Client: What surface does this antibody Fv cover on ginseng large ribosomal subunit protein eL31?

Target: MVEKTKGRKEEVVTREYTINLHKRLHGCTFKKKAPNAIKEIRKFAQKAMGTKDVRVDVKLNKQIWSRGIRSVPRRVRVRIARKRNDDEDAKEELYSLVTVAKIPAGTLKGLGPQIIEEDDE

Starting design: VH: QVQLVQSGAEVKKPGSSVKVSCKASGYDFEDHPHHWVRQAPGQGLEWIGVILQDYDLDAYNQKFKGRATITADKSTSTAYMELSSLRSEDTAVYYCARLSNSVDYTESDRPVWGQGTLVTVSS VL: QIQLTQSPSSLSASVGDRVTITCSASSSDYNVYWYQQKPGKAPKAWIYKTSNLESGVPSRFSGSGSGTDYTLTISSLQPEDFATYYCQQRIFFEYTFGGGTKVEIK

Folding the sequences together gives this model.
């Protein structure tokens, strides 16, 4: 007896990570800190997901630039979601969306990966 | 020559811990993720976890969270996996592996596996 | 948690047969990796990024698929192809293996 799958969806895969920007930007000149921070966030997302297409959300970009080009937060918590690219002209079937994640009360230090199960972005 | 060389076989009693080492050579150890995978006799491959030194990040299969600890020593290019509270079900060959996920596949993305370390847990 | 289901778990086939192994994922991806493993040996990388043969892999092997459904095919089975084949998904830093497919030659 085969029961019809009602509203079946593929599982959305989303994770949160803390990136140590201070460590990633060691030796980086002050005039390059904000753009290089964005570059490092993209590289991390590509390494995590294997996608060429990485999109950084406007709110995350604003947070990185919030102290100007020369000063960035030491650590940033990001949320990475992999999504289907439905555009028929798209070169990649999937893309990664990187957004800013909320920091729980307390410290970023010691926060491991977290699975985000009920967010269908 | 790119290779991973693991420590020798171990026999352990239930409730004890084991720490398996994995020494890398022939590449920049810090730049690559190192994974641990086990295989019980007659069974399939089971992913345990990974360490990414360049991001100060480790991640574990939920099944092993709380019992497995993956570490690395960059001065000796050696990764370690420690499994505590051993049970007979933990009897397996334990592998370390350099595996990466990258956009463009290059020679440095080619998997490298250690020879495996048999850990036997018997009462 | 991400799961991979391989089918069949084992099969027996004759030399010269066409053999197909499937791998179904609980989460969509654009790539799967395949490994060949012989008894007593570490797994060998066999197919990377769904369809690309690793160096030294015979051309009778091929891989295909997308989304949640992937296949490894051996066009004409040879005696040296006796092994267990595993698929693997690499999503985030958390890797997952399929349960394996043992290929036996009649």
């Amino acid at each position: 007896m085969v029961e019809k799958t009602k509203g079946r969806k593929e599982e959305v895969v989303t994770r949160e990570y803390t990136i140590n920007l201070h460590k990633r930007l060691h030796g980086c000149t002050f005039k390059k800190k904000a753009p290089n921070a964005i570059k490092e966030i993209r590289k991390f997302a590509q390494k995590a997901m294997g996608t060429k297409d990485v999109r950084v959300d406007v709110k995350l970009n604003k947070q990185i630039w919030s102290r100007g080009i020369r000063s960035v937060p030491r650590r940033v918590r990001v949320r990475i979601a992999r999504k289907r690219n439905d555009d028929e002209d798209a070169k990649e079937e999937l893309y990664s969306l990187v957004t800013v994640a909320k920091i729980p009360a307390g410290t970023l230090k010691g926060l491991g990966p977290q699975i985000i199960e009920e967010d269908d972005e | 020559q790119v290779q991973l060389v693991q420590s020798g076989a171990e026999v352990k009693k239930p409730g004890s811990s084991v720490k398996v080492s994995c020494k890398a050579s022939g590449y920049d150890f810090e730049d690559h993720p190192h994974h641990w995978v086990r295989q019980a006799p007659g069974q399939g491959l089971e992913w345990i976890g990974v360490i990414l030194q360049d991001y100060d990040l480790d991640a574990y299969n939920q099944k092993f969270k709380g019992r497995a600890t993956i570490t690395a020593d960059k001065s000796t290019s050696t990764a370690y996996m420690e499994l505590s509270s051993l049970r007979s079900e933990d009897t397996a060959v334990y592998y370390c592996a350099r595996l990466s996920n990258s956009v463009d596949y290059t020679e440095s993305d080619r998997p490298v596996w250690g020879q495996g370390t048999l850990v036997t847990v018997s009462s | 948690q991400i799961q991979l289901t391989q089918s069949p778990s084992s099969l027996s086939a004759s030399v010269g047969d066409r053999v197909t192994i499937t791998c179904s994922a609980s989460s969509s991806d654009y790539n799967v990796y395949w490994y060949q493993q012989k008894p007593g040996k570490a797994p060998k990388a066999w197919i990377y990024k769904t369809s690309n043969l690793e160096s030294g892999v015979p051309s009778r092997f091929s891989g295909s698929g997308s989304g949640t459904d992937y296949t490894l095919t051996i066009s004409s089975l040879q005696p040296e192809d006796f092994a267990t084949y595993y698929c693997q998904q690499r999503i985030f830093f958390e890797y997952t293996f399929g349960g394996g497919t043992k290929v036996e030659i009649k």

Consultant: It covers helices and neighboring strands where hydrophobic side chains lie among lysines and arginines. Every structure and outcome here comes from computation rather than experiment. Binder residues carry HC or LC, for heavy or light chain; unprefixed residues are the target's. Numbering is sequential along each chain.

Client: The first trial is LC D29→E + LC I91→N + LC F92→V. How does it fare?

Consultant: It ranks worse than the start, which remains the working design. LC F92 spreads across a patch including V13, R15, Y17 and M49, much of which valine leaves uncovered. LC N91 trades V13 packing for a hydrogen bond to R82, while LC E29 stays peripheral. No single edit can be blamed.

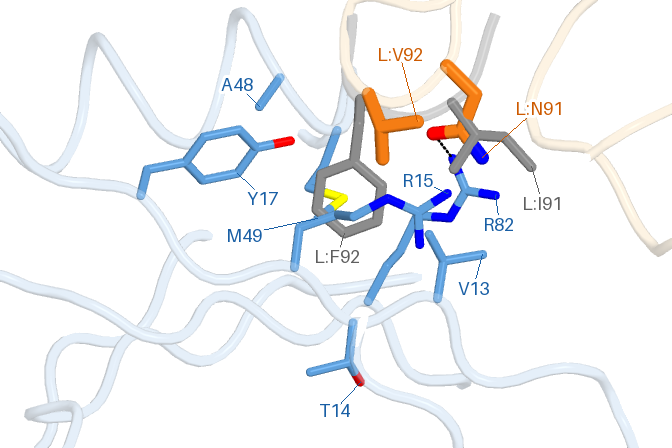
LC F92→V + LC I91→N near V13, R15, M49 and R82, with old side chains gray, new ones orange and target residues blue. Dashes in these pictures mark polar contacts in a single prediction; the discussion ignores those that don't recur across predictions.

Client: What about HC N101→E + LC F93→M?

Consultant: Predicted binding is sharply reduced. HC N101 only grazes K47, whereas LC F93 sits against Y17, F44, K47 and A48. Losing that ring may matter, but the variant has no reliable structure to inspect.

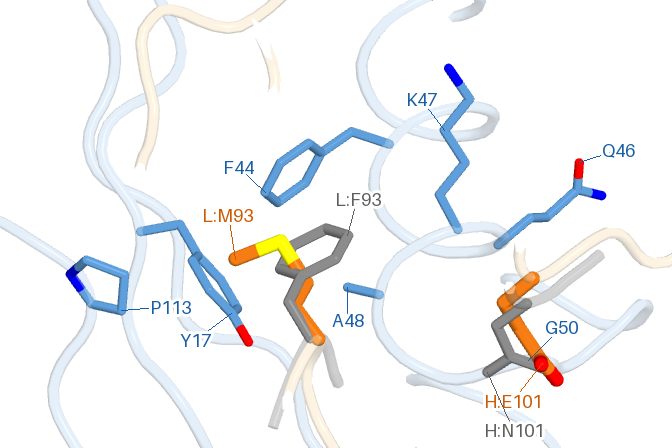
LC F93→M + HC N101→E near Y17, F44 and K47.

Client: And HC D58→F, in CDR-H2?

Consultant: It ranks worse. Aspartate just brushes P113; phenylalanine lies against P113 and I115. However, the binder shifts and loses contacts with K23 and K47, which probably outweighs the gain.

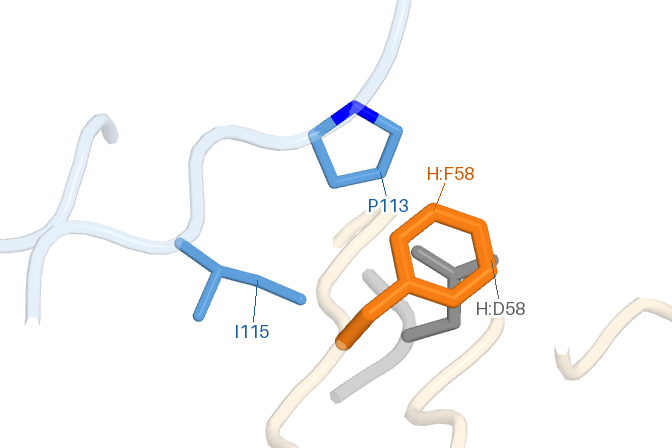
HC D58→F beside P113 and I115.

Client: What does LC I91→E do in CDR-L3?

Consultant: It is predicted to be damaging. A salt bridge to R82 replaces packing against V13, and HC D54 loses its bridge to K47. Hydrophobic contact seems more useful here than charge pairing.

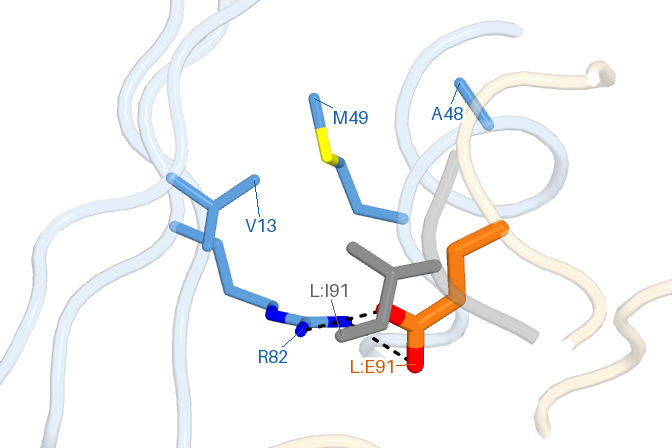
LC I91→E near V13, M49 and R82.

Client: And LC F93→W?

Consultant: Predicted binding is reduced. Tryptophan meets the same residues, but heavy-chain contacts with Q46 and K47 disappear, suggesting that the larger ring disturbs its neighbors.

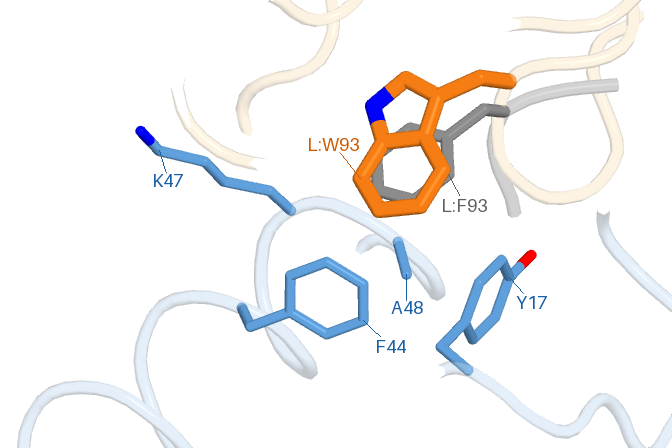
LC F93→W among Y17, F44, K47 and A48.

Client: How about HC D54→S + HC V103→E + LC F92→Y?

Consultant: That ranks worse. Serine hydrogen-bonds to R24 but gives up the K47 salt bridge. HC V103 covers Q46 and G50 through K52, while glutamate keeps only K52. Tyrosine reaches R82 but leaves V13 and Y17. Any of these could contribute.

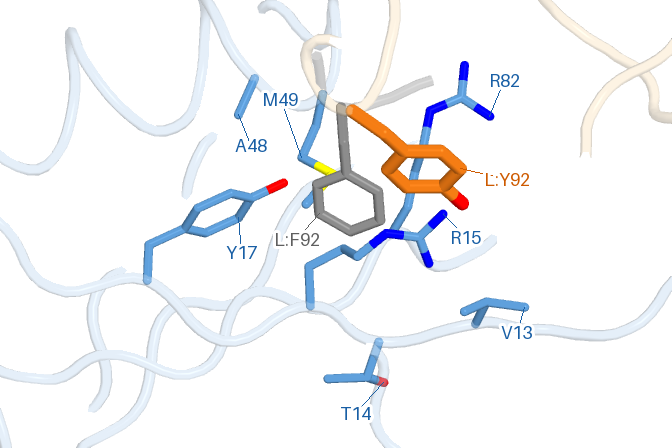
LC F92→Y near V13, Y17, M49 and R82.

Client: What happens with HC D58→T?

Consultant: It ranks slightly better and becomes the working design. Both side chains merely skim P113, so the contacts don't explain the gain.

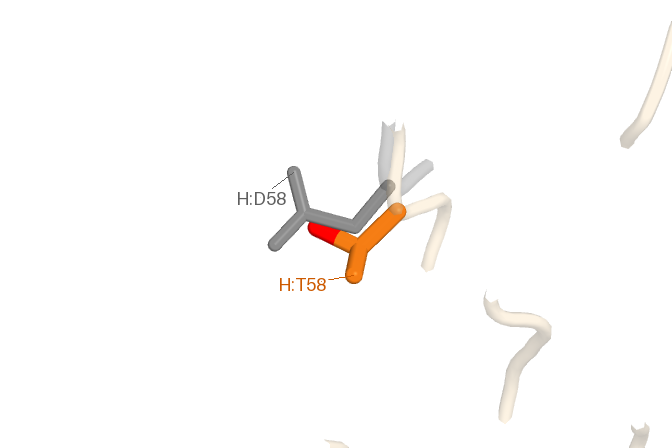
HC D58→T, with no target residue close enough to draw.

Client: And HC D31→E + HC L57→F?

Consultant: Predicted binding is improved, and both edits carry forward. In CDR-H1, aspartate hardly reaches K47; the longer glutamate forms a salt bridge with R24, and its backbone hydrogen-bonds to K47. Phenylalanine keeps leucine's partners, Y17, F44 and P113, perhaps fitting that aromatic surface more fully. Their contributions can't be separated.

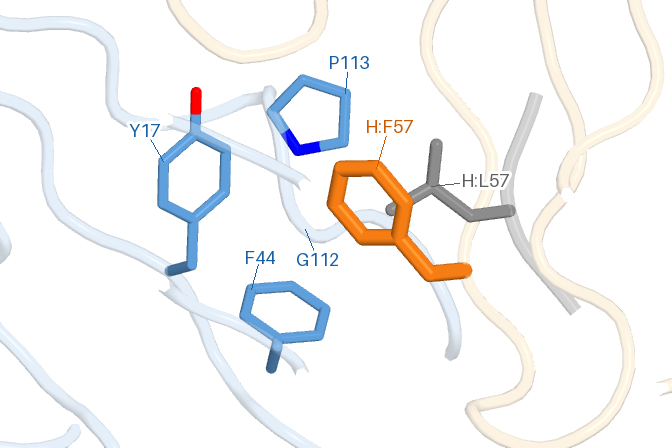
HC L57→F near Y17, F44 and P113.

Client: What of HC F57→Q + LC Y30→W + LC E94→W?

Consultant: It ranks far worse, with no dependable placement. The edits remove the ring against Y17 and F44, the tyrosine bonding to V12's backbone, and the acid paired with R15. Which loss matters most is unclear.

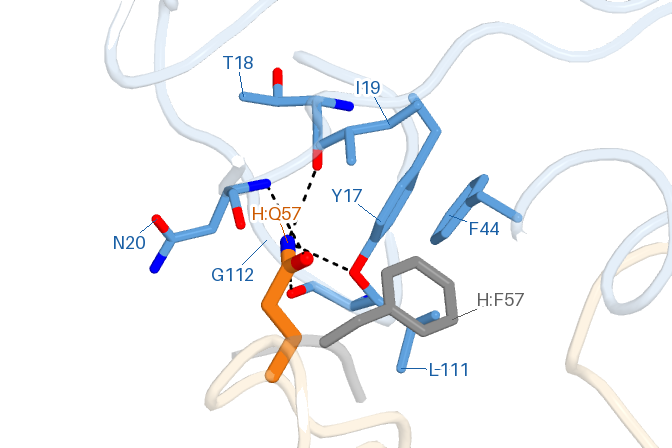
HC F57→Q near Y17, I19 and F44.

Client: And HC N101→V, in CDR-H3?

Consultant: It is predicted to be tolerated, ranking about the same, and isn't kept. Either residue makes only glancing contact with Q46, K47 and G50.

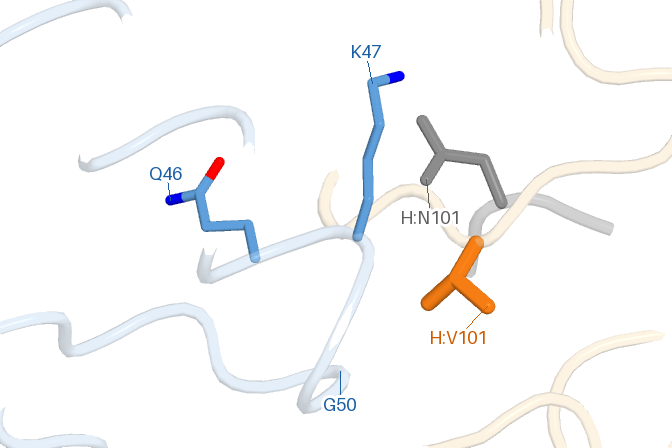
HC N101→V beside Q46, K47 and G50.

Client: How does LC R90→M + LC F93→L do?

Consultant: Predicted binding is reduced. Methionine loses arginine's hydrogen bond to the K47 backbone, leucine no longer reaches Y17 or F44, and the binder shifts. Both losses plausibly loosen its hold on this helix.

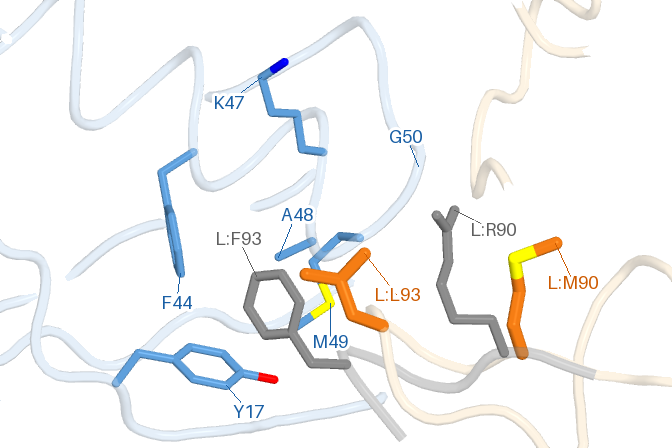
LC R90→M + LC F93→L near Y17, F44 and K47.

Client: And LC R90→E?

Consultant: It is predicted to be severely damaging. The bond to K47's backbone goes, along with HC L52's packing against F44 and K47. Glutamate's side chain cannot donate a hydrogen bond to a carbonyl, which may be why an acid is unsuitable even beside a lysine.

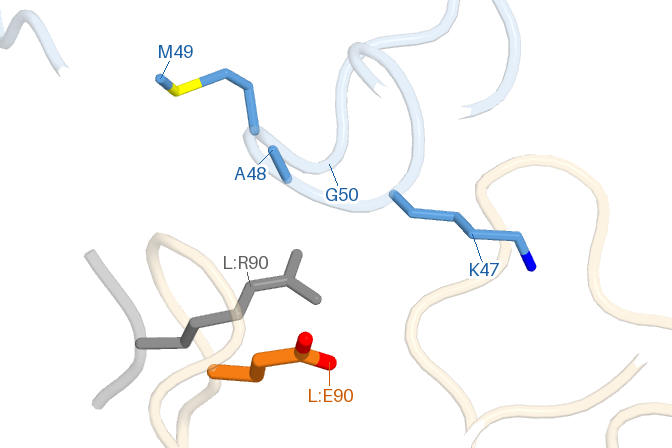
LC R90→E near K47, A48 and M49.

Client: What about HC D54→E + HC Y55→F + LC F92→A?

Consultant: Predicted binding is essentially unchanged, so the working design stays. In a shifted pose, glutamate adds salt bridges to K43 and K47 but approaches the like-charged E40, while phenylalanine loses tyrosine's hydrogen bond to E40. Alanine sheds much packing, yet its backbone bonds to Y17 and A48. Gains and losses may cancel.

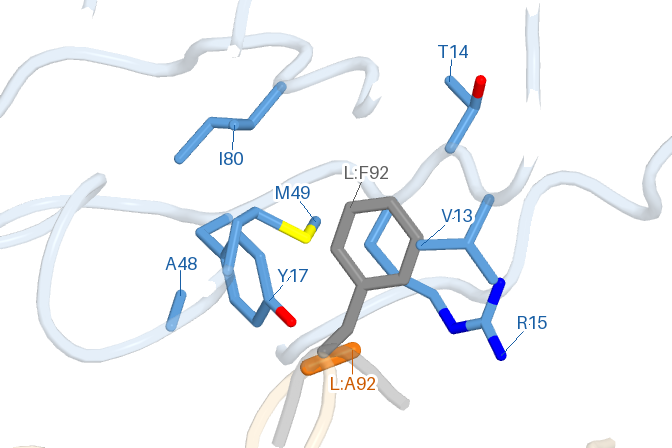
LC F92→A near R15, Y17, A48 and M49.

Client: And HC D54→E + HC N101→V + LC F92→A?

Consultant: This set is predicted to be slightly advantageous and joins the working design. HC E54 moves its salt bridge from R24 to K47, and HC V101 settles against G50. LC A92 keeps R15 and M49 while gaining backbone hydrogen bonds to Y17 and A48, which may compensate for the missing ring. The credit belongs to the combination.

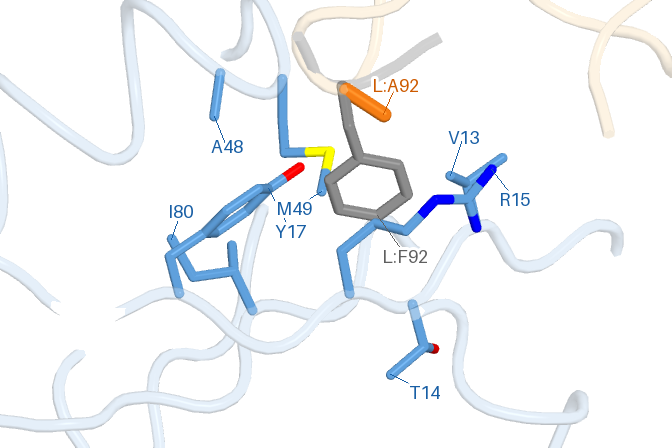
LC F92→A beside V13, R15, Y17 and A48.

Client: How does HC Y55→F + LC D29→I + LC I91→L fare?

Consultant: It ranks far worse, and its pose is too uncertain to read. The edits remove the hydroxyl bonding to E40 and the charge pairing with R84, and reshape a side chain against M49 and R82. HC Y55→F also appears in a tolerated combination, so the light-chain edits may matter more, though the background differs.

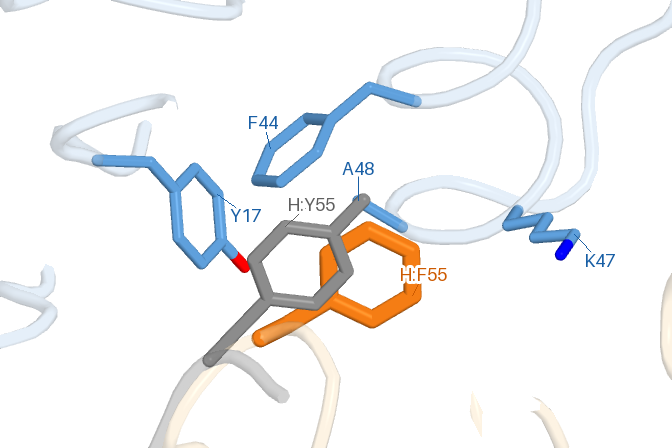
HC Y55→F with Y17, F44, K47 and A48, the old binder laid onto the new pose.

Client: And HC E31→Y + LC S28→E + LC D29→W?

Consultant: Predicted binding is reduced. Tyrosine forfeits the R24 salt bridge and tryptophan the one to R84. The binder shifts, with LC W29 against E10 and V13, and LC E28 close to E11. Lost charge pairs and added repulsion are plausible causes.

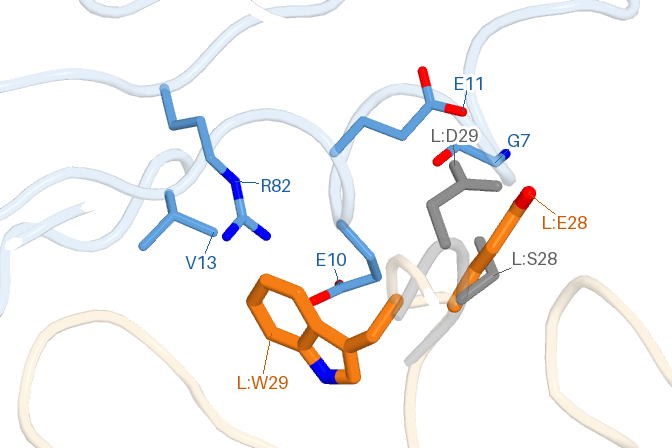
LC S28→E + LC D29→W near E10, E11 and V13, the old binder laid onto the new pose.

Client: Which design ranks best overall?

Consultant: The one carrying HC D31→E + HC D54→E + HC L57→F + HC D58→T + HC N101→V + LC F92→A. It ranks far better than the start, with a confidently predicted interface.

Final design: VH: QVQLVQSGAEVKKPGSSVKVSCKASGYDFEEHPHHWVRQAPGQGLEWIGVILQEYDFTAYNQKFKGRATITADKSTSTAYMELSSLRSEDTAVYYCARLSVSVDYTESDRPVWGQGTLVTVSS VL: QIQLTQSPSSLSASVGDRVTITCSASSSDYNVYWYQQKPGKAPKAWIYKTSNLESGVPSRFSGSGSGTDYTLTISSLQPEDFATYYCQQRIAFEYTFGGGTKVEIK

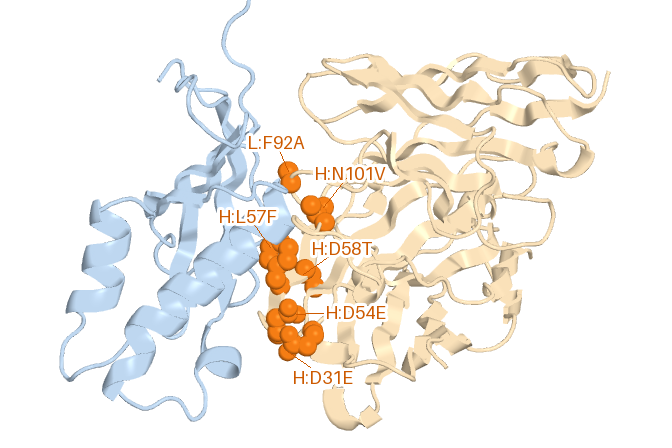
The final complex, target pale blue and binder pale orange, with side chains that differ from the start as orange spheres.

Client: So what does this target want from a binder?

Consultant: The predictions favor aromatic rings around Y17 and F44: phenylalanine at LC 93 and HC 57, with tyrosine at HC 55. Around these, they favor acids that reach basic partners: HC E31 with R24, HC E54 with K47, HC D56 with K23, LC D29 with R84 and LC E94 with R15. That pattern rests on modelled contacts and combined edits. Single edits support arginine at LC 90, isoleucine at LC 91 and, slightly, threonine at HC 58. LC 92 can be small when its backbone makes hydrogen bonds.

The predictions discourage replacing LC F93, putting a bulky ring at HC 58, or adding acids at LC 90 and LC 91, where a nearby positive charge seems not to repay the lost hydrogen bond or packing.